User: The target is bacterial phosphopantetheine adenylyltransferase, an enzyme of coenzyme A synthesis.

Target sequence: MQRIALYPGSFDPVTNGHLDVVRQAVHLCDRLIVAVGVHHGKKPLFSTEERLAMVHEVLEPVAAAAGCGFEASTYDDLTVTAAQKAGAIMMIRGLRDGTDFDYEMQLAGMNQTMVPGIQTVFVPASVAVRPIAATLVRQIAAMGGDVSHFVPAAVAASLKAKFN

My starting 84-residue minibinder: SDELSAQDRRAVAAIRRLWGIEDDSAGQDPRAHHLEYRRQGFSPEEVFAMLMMGHRALFDRDEGVRRQREQREEIADALREIRR

Modelled complex:
């Protein structure tokens, strides 16, 4: 039986925090699907196509090196419904702090109730990446700040171009 | 007729209102989601909670956490209204 995991998020953009989660997650499953959320809230900084391209470029090599299958896709549904449609048995979420834990435990409880066959698996963030959030990265970049410590080099270049 | 109950209509209206906090938050079809989960046996209050959490999961987590915190009173009021 192939074990499929879904890693859902906005990835706007993908950061070193996301990379840290994927480095751990690829050892927990046979195939990792990185699912980029499509939503109608505040307009994302990067288009869906841009986010998919960055996610694939940055994260696929990590999965390949671990012998884990990889897919980047979109979803515009409840995360647990996206996981079910993808045939996933688990959803992966990173935890940076107690605020993340409180929020993610509520989501996990609701998702378990909706689809009992899908578990949420938490990966504690490495100490070095705990301060990193895509929202903060976008804010720093918008102010002309250097984000090279928080994101892969290709993403830093894309952020610089976006605010040029 | 076989129209939605008043409680169901209040729940759907609350979801539409709270999902629209951002000007462009005309997200998913909350009536369709509501009906699907009601058919599975969830109460209107449970469906409201599920859809509010599910919608927030589409945003950056920090944004979702912030919105959940900022909307806490509005969500509590909506739950009370749905229960009436």
């Amino acid at each position: 039986m192939q074990r499929i995991a879904l890693y859902p998020g906005s990835f706007d953009p993908v950061t070193n925090g996301h990379l840290d989660v994927v480095r751990q997650a690829v050892h927990l499953c046979d195939r990792l699907i990185v699912a980029v959320g499509v939503h109608h809230g505040k307009k994302p900084l990067f288009s869906t196509e841009e986010r998919l391209a960055m996610v694939h470029e940055v994260l696929e090599p990590v999965a390949a090196a671990a012998g884990c299958g990889f897919e980047a896709s979109t979803y515009d549904d409840l995360t647990v419904t996206a996981a079910q449609k993808a045939g996933a048995i688990m959803m992966i979420r990173g935890l940076r702090d107690g605020t993340d834990f409180d929020y993610e435990m509520q989501l996990a409880g609701m998702n378990q109730t909706m689809v009992p066959g899908i578990q949420t698996v938490f990966v504690p963030a490495s100490v070095a990446v705990r301060p990193i959030a895509a929202t903060l990265v976008r804010q720093i970049a918008a102010m002309g700040g250097d984000v090279s410590h928080f994101v892969p080099a290709a993403v830093a270049a894309s952020l610089k171009a976006k605010f040029n | 007729s076989d129209e939605l109950s008043a409680q169901d209509r209040r729940a759907v209206a609350a979801i539409r209102r709270l999902w629209g906090i951002e000007d462009d938050s005309a997200g998913q079809d909350p009536r369709a989601h509501h009906l699907e989960y009601r058919r599975q046996g969830f109460s209107p209050e449970e469906v409201f909670a599920m859809l509010m959490m599910g919608h927030r999961a589409l945003f950056d987590r920090d944004e979702g956490v912030r919105r959940q915190r900022e909307q806490r009173e509005e969500i509590a009021d909506a739950l009370r209204e749905i229960r009436r």

Where does it sit?

Advisor: It covers a largely nonpolar patch, including target Leu78, Tyr103, Leu107 and Met114, and a charged region around target Arg96, Asp100, Glu104 and Arg138. All structures and binding outcomes here are computed, not measured.

User: I'm considering ordering the binder with Leu58→Ala and Asp62→Asn. Does it bind better or worse?

Advisor: Far worse, by prediction. Binder Leu58 rests against target His39 and Tyr75, while binder Asp62 forms a salt bridge with target Arg96. The variant cannot be placed reliably; losing either bulk or charge could be responsible.

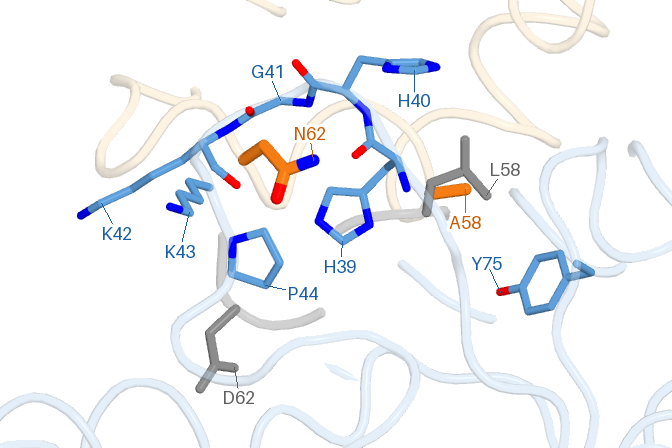
Leu58→Ala and Asp62→Asn overlaid on the parent pose near target His39 and Tyr75, with old side chains gray, new ones orange and target residues blue. In every panel, a dashed line is a polar contact in that particular model; some don't hold up in repeat predictions, and the text doesn't count them.

User: What does Asp62→Tyr do to binding?

Advisor: It sharply weakens predicted binding. No dependable pose emerges, possibly because a bulky, neutral ring cannot replace the charge pairing with target Arg96.

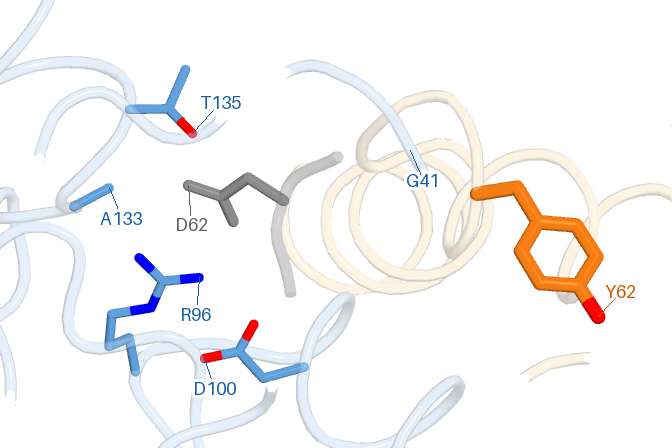
Asp62→Tyr overlaid on the parent pose near target Arg96 and Asp100.

User: Would Leu58→Tyr with Asp60→Leu outcompete the parent sequence?

Advisor: No, it is expected to lose badly. Asp60, in a binder loop, hydrogen-bonds to target Ser10 and Thr135 and pairs with Arg138. Leucine can do neither, though with no trustworthy pose, the larger ring at 58 is also suspect.

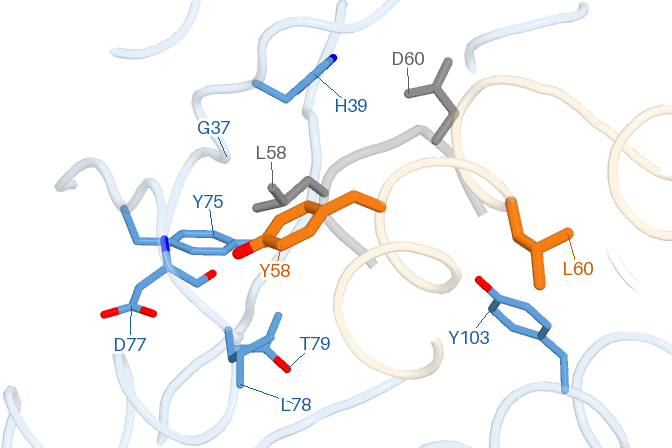
Leu58→Tyr and Asp60→Leu overlaid on the parent pose near target His39 and Tyr75.

User: Does Gln28→Tyr strengthen or weaken the complex?

Advisor: It strengthens the modelled complex and joins the parent sequence. This loop glutamine grazes target Asp76 and Asp77, and tyrosine only brushes Asp76, so the contacts don't explain the gain.

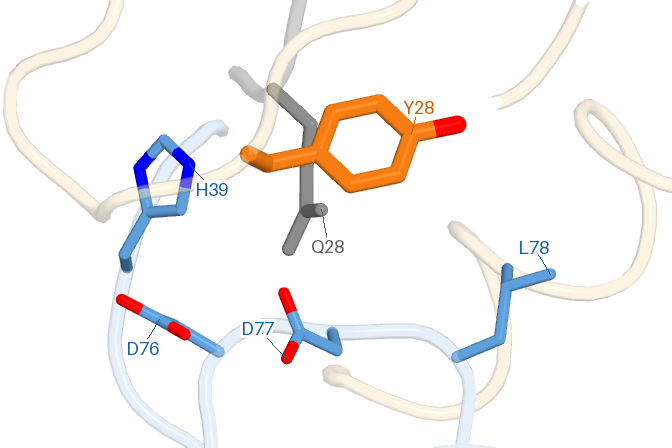
Gln28→Tyr near target Asp76 and Asp77.

User: Would Phe59→Gln bind better or worse than this new parent sequence?

Advisor: Far worse; predicted binding drops steeply. The binder's loop phenylalanine lies against target Lys42, and the variant has no reliable placement. Polar glutamine may be a poor substitute for that nonpolar surface.

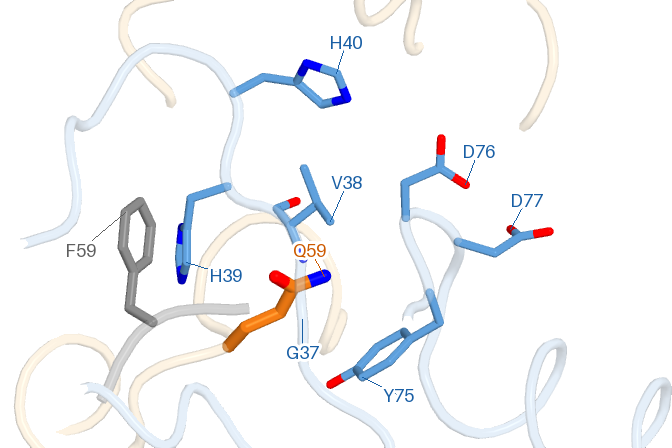
Phe59→Gln near target His39, His40 and Tyr75.

User: How does Trp19→Thr affect binding?

Advisor: It weakens predicted binding. Neither residue holds a steady target contact, so the interface offers no explanation. A small, beta-branched threonine might support the binder's first helix less well.

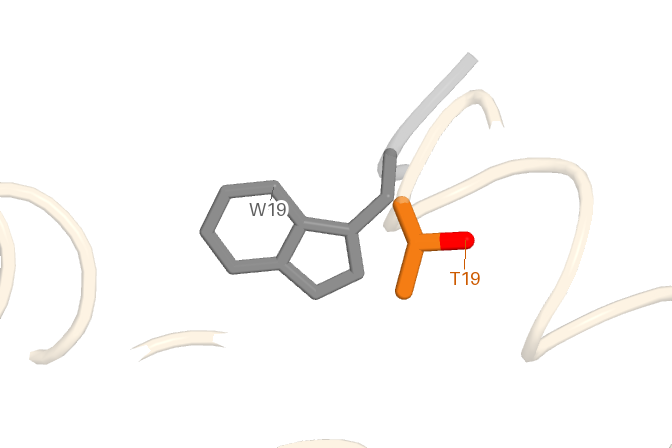
Trp19→Thr, with no target residue close enough to draw.

User: Could Ile21→Val with Glu63→Ser beat the parent sequence?

Advisor: No, it is predicted to fall far behind. Binder Ile21, in a loop, only skims target His40, and binder Glu63, in helix 4, skims target Lys42. Such light contacts don't explain why the variant finds no convincing pose.

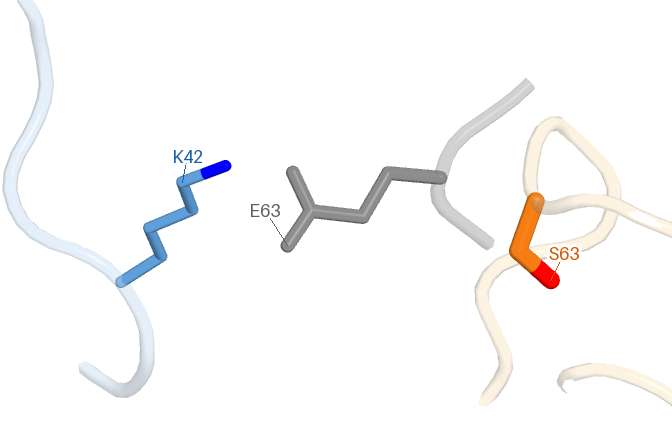
Glu63→Ser overlaid on the parent pose beside target Lys42.

User: Do Met53→Val and Leu58→Gln together strengthen or weaken the complex?

Advisor: They weaken it in the prediction. Both sit in binder helix 3. Valine keeps methionine's contacts with target Gln106, Leu107 and Met110, while position 58 moves from target Tyr75 to Asp77 and Leu78. Binder His33 also replaces Tyr37 against target Leu78. The rearranged packing may fit less well, but this trial cannot separate the mutations.

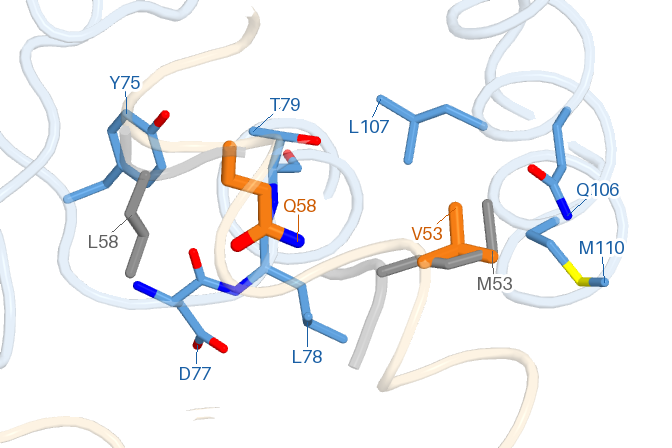
Met53→Val and Leu58→Gln with target Tyr75, Leu78, Leu107 and Met110.

User: If I order Phe59→Leu with Asp60→Ala, should I expect better or worse binding?

Advisor: Expect far worse. The variant has no credible pose. Alanine cannot keep Asp60's bonds to target Ser10, Thr135 and Arg138, while leucine could alter the packing against target Lys42. Either might contribute.

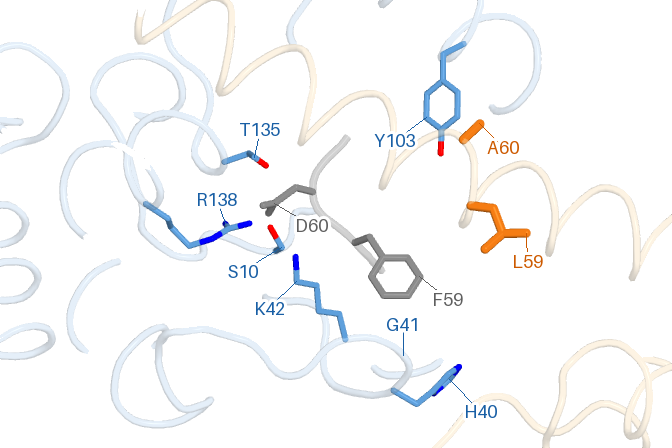
Phe59→Leu and Asp60→Ala overlaid on the parent pose near target Ser10, Lys42, Thr135 and Arg138.

User: What do Tyr37→Leu and Arg56→Leu do to binding?

Advisor: They strengthen predicted binding, and both enter the parent sequence. In binder helix 2, Leu37 keeps tyrosine's contact with target Leu78 but gives up Met114. In helix 3, Arg56 hardly reaches target Tyr103, whereas Leu56 hydrogen-bonds to it through the backbone. Leucine favors helices and may help these two settle against the target, though neither mutation earns the credit alone.

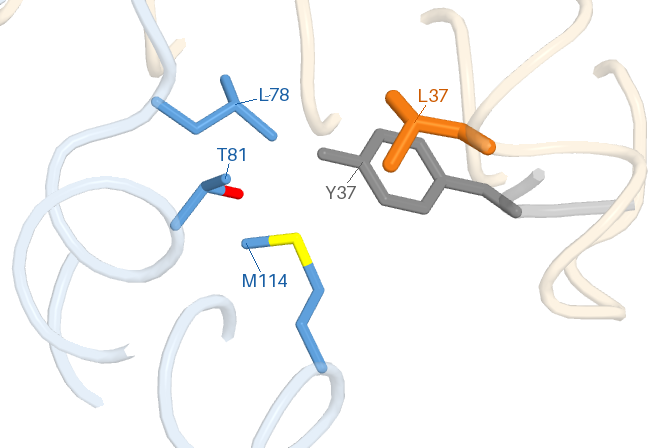
Tyr37→Leu near target Leu78 and Met114.

User: Would Glu63→Tyr outcompete that parent sequence?

Advisor: No, it is expected to lose by a wide margin. Binder Glu63 now forms a salt bridge with target Lys42. Tyrosine instead meets target Ser10, Asp12 and Arg138, hydrogen-bonding to Asp12, and the pose shifts. Binder Met50 gains target Leu78, but binder Asp60, Arg61 and Asp62 lose their respective links to target Ser10, Tyr103 and Arg96. Those losses probably outweigh the gains.

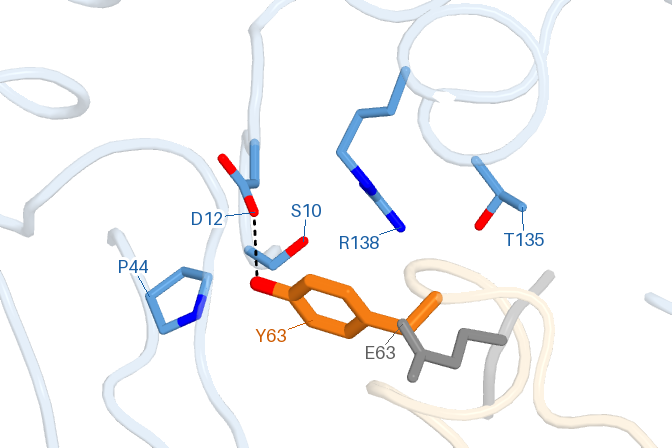
Glu63→Tyr near target Ser10, Asp12 and Arg138, with the old binder overlaid on the new pose.

User: Does Phe59→Tyr make the complex stronger or weaker?

Advisor: Neither; predicted binding is about the same, so Phe59 stays. Both rings lie against target His39 and Lys42. Tyrosine adds a hydrogen bond to His39, which may only repay the cost of taking its hydroxyl out of water.

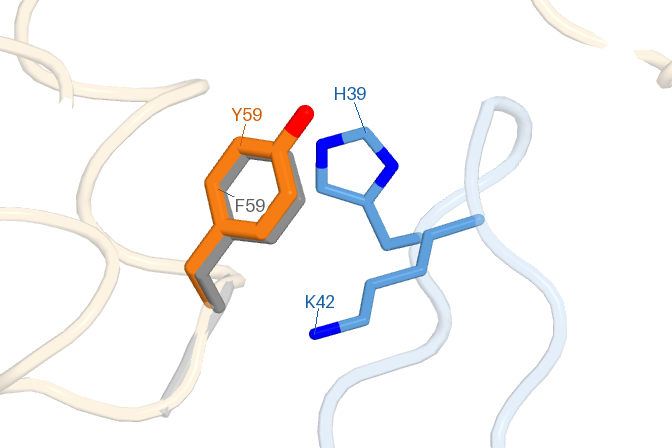
Phe59→Tyr with target His39 and Lys42.

User: Is Val65→Trp with Gln68→Asn a better or worse binder?

Advisor: Far worse, as computed. In binder helix 4, Val65 nestles against target Thr99 and Tyr103, while Gln68 touches that tyrosine and hydrogen-bonds to target Gln106. Tryptophan may crowd the site, or asparagine may fall short, but the variant's placement is too uncertain to tell.

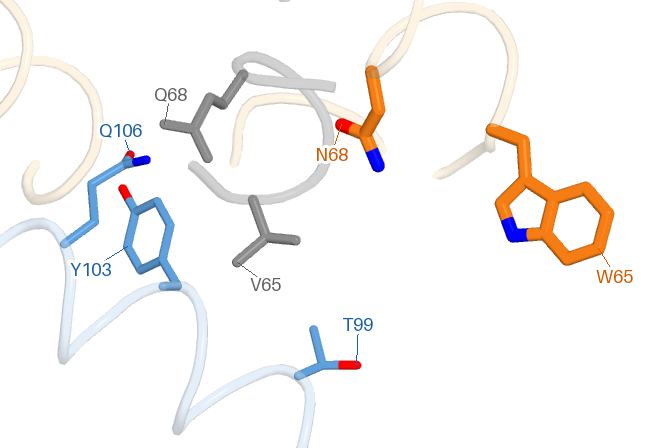
Val65→Trp and Gln68→Asn overlaid on the parent pose near target Thr99, Tyr103 and Gln106.

User: What happens to binding with Arg61→Ala?

Advisor: It is predicted to weaken greatly. Despite nearby target Arg93 and Arg96, binder Arg61 forms salt bridges with target Asp100 and Glu104, hydrogen-bonds to the Gly94 backbone and leans on Tyr103. Alanine scarcely reaches this pocket, and binder Asp60 also loses target Thr135 and Arg138. The long, positive side chain appears to anchor its neighbor too.

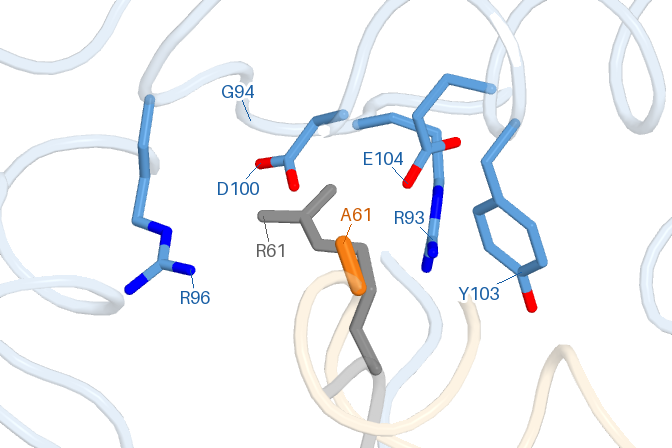
Arg61→Ala with target Gly94, Asp100, Tyr103 and Glu104.

User: Would Phe59→Leu alone outcompete the parent sequence?

Advisor: Yes, the prediction suggests it would, and it is kept. Leucine retains the contacts with target His39 and Lys42. Binder Trp19 gains target His39 and binder Leu58 gains target Asp76, while binder Asp60 and Val65 lose target Ser10 and Thr99, respectively. A smaller nonpolar side chain may let its neighbors settle closer. This points to Asp60→Ala as the liability in the earlier pair, although the parent sequence differs.

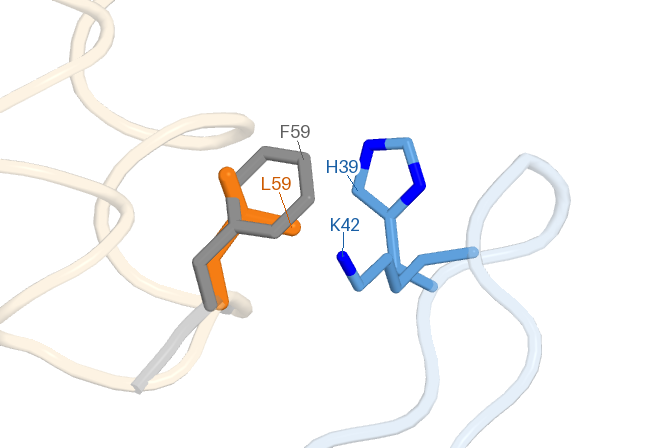
Phe59→Leu with target His39 and Lys42.

User: Which design ranks best overall?

Advisor: The one carrying Gln28→Tyr, Tyr37→Leu, Arg56→Leu and Phe59→Leu. Its predicted binding is far better than the starting design's, and its interface is confidently modelled.

Its sequence: SDELSAQDRRAVAAIRRLWGIEDDSAGYDPRAHHLELRRQGFSPEEVFAMLMMGHLALLDRDEGVRRQREQREEIADALREIRR

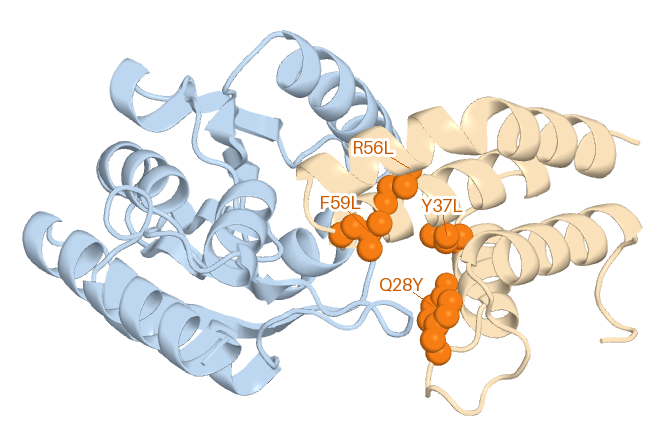
The whole final complex, with the target pale blue, the binder pale orange and side chains that differ from the start as orange spheres.

User: What does this target want from a binder?

Advisor: The predictions favor a charged stretch on the binder: Asp60 facing target Thr135 and Arg138, Arg61 facing Asp100 and Glu104, Asp62 facing Arg96, and Glu63 facing Lys42. Single mutations support positions 61 to 63; the case for 60 rests on paired ones.

They also favor nonpolar packing, with binder Leu59 against target His39 and Lys42, where aromatic rings do less well and glutamine does far worse. Less directly supported are binder Leu58 against target Tyr75, Leu37 against Leu78, Met53 against Leu107 and Met110, and Val65 against Tyr103, with polar Gln68 reaching target Gln106. Binder Trp19 and Tyr28 are preferred too, for unclear reasons.

By these predictions, avoid removing the charges at 60 to 63, placing bulky rings at 62 or 63, or trading nonpolar packing at 59 for a polar amide.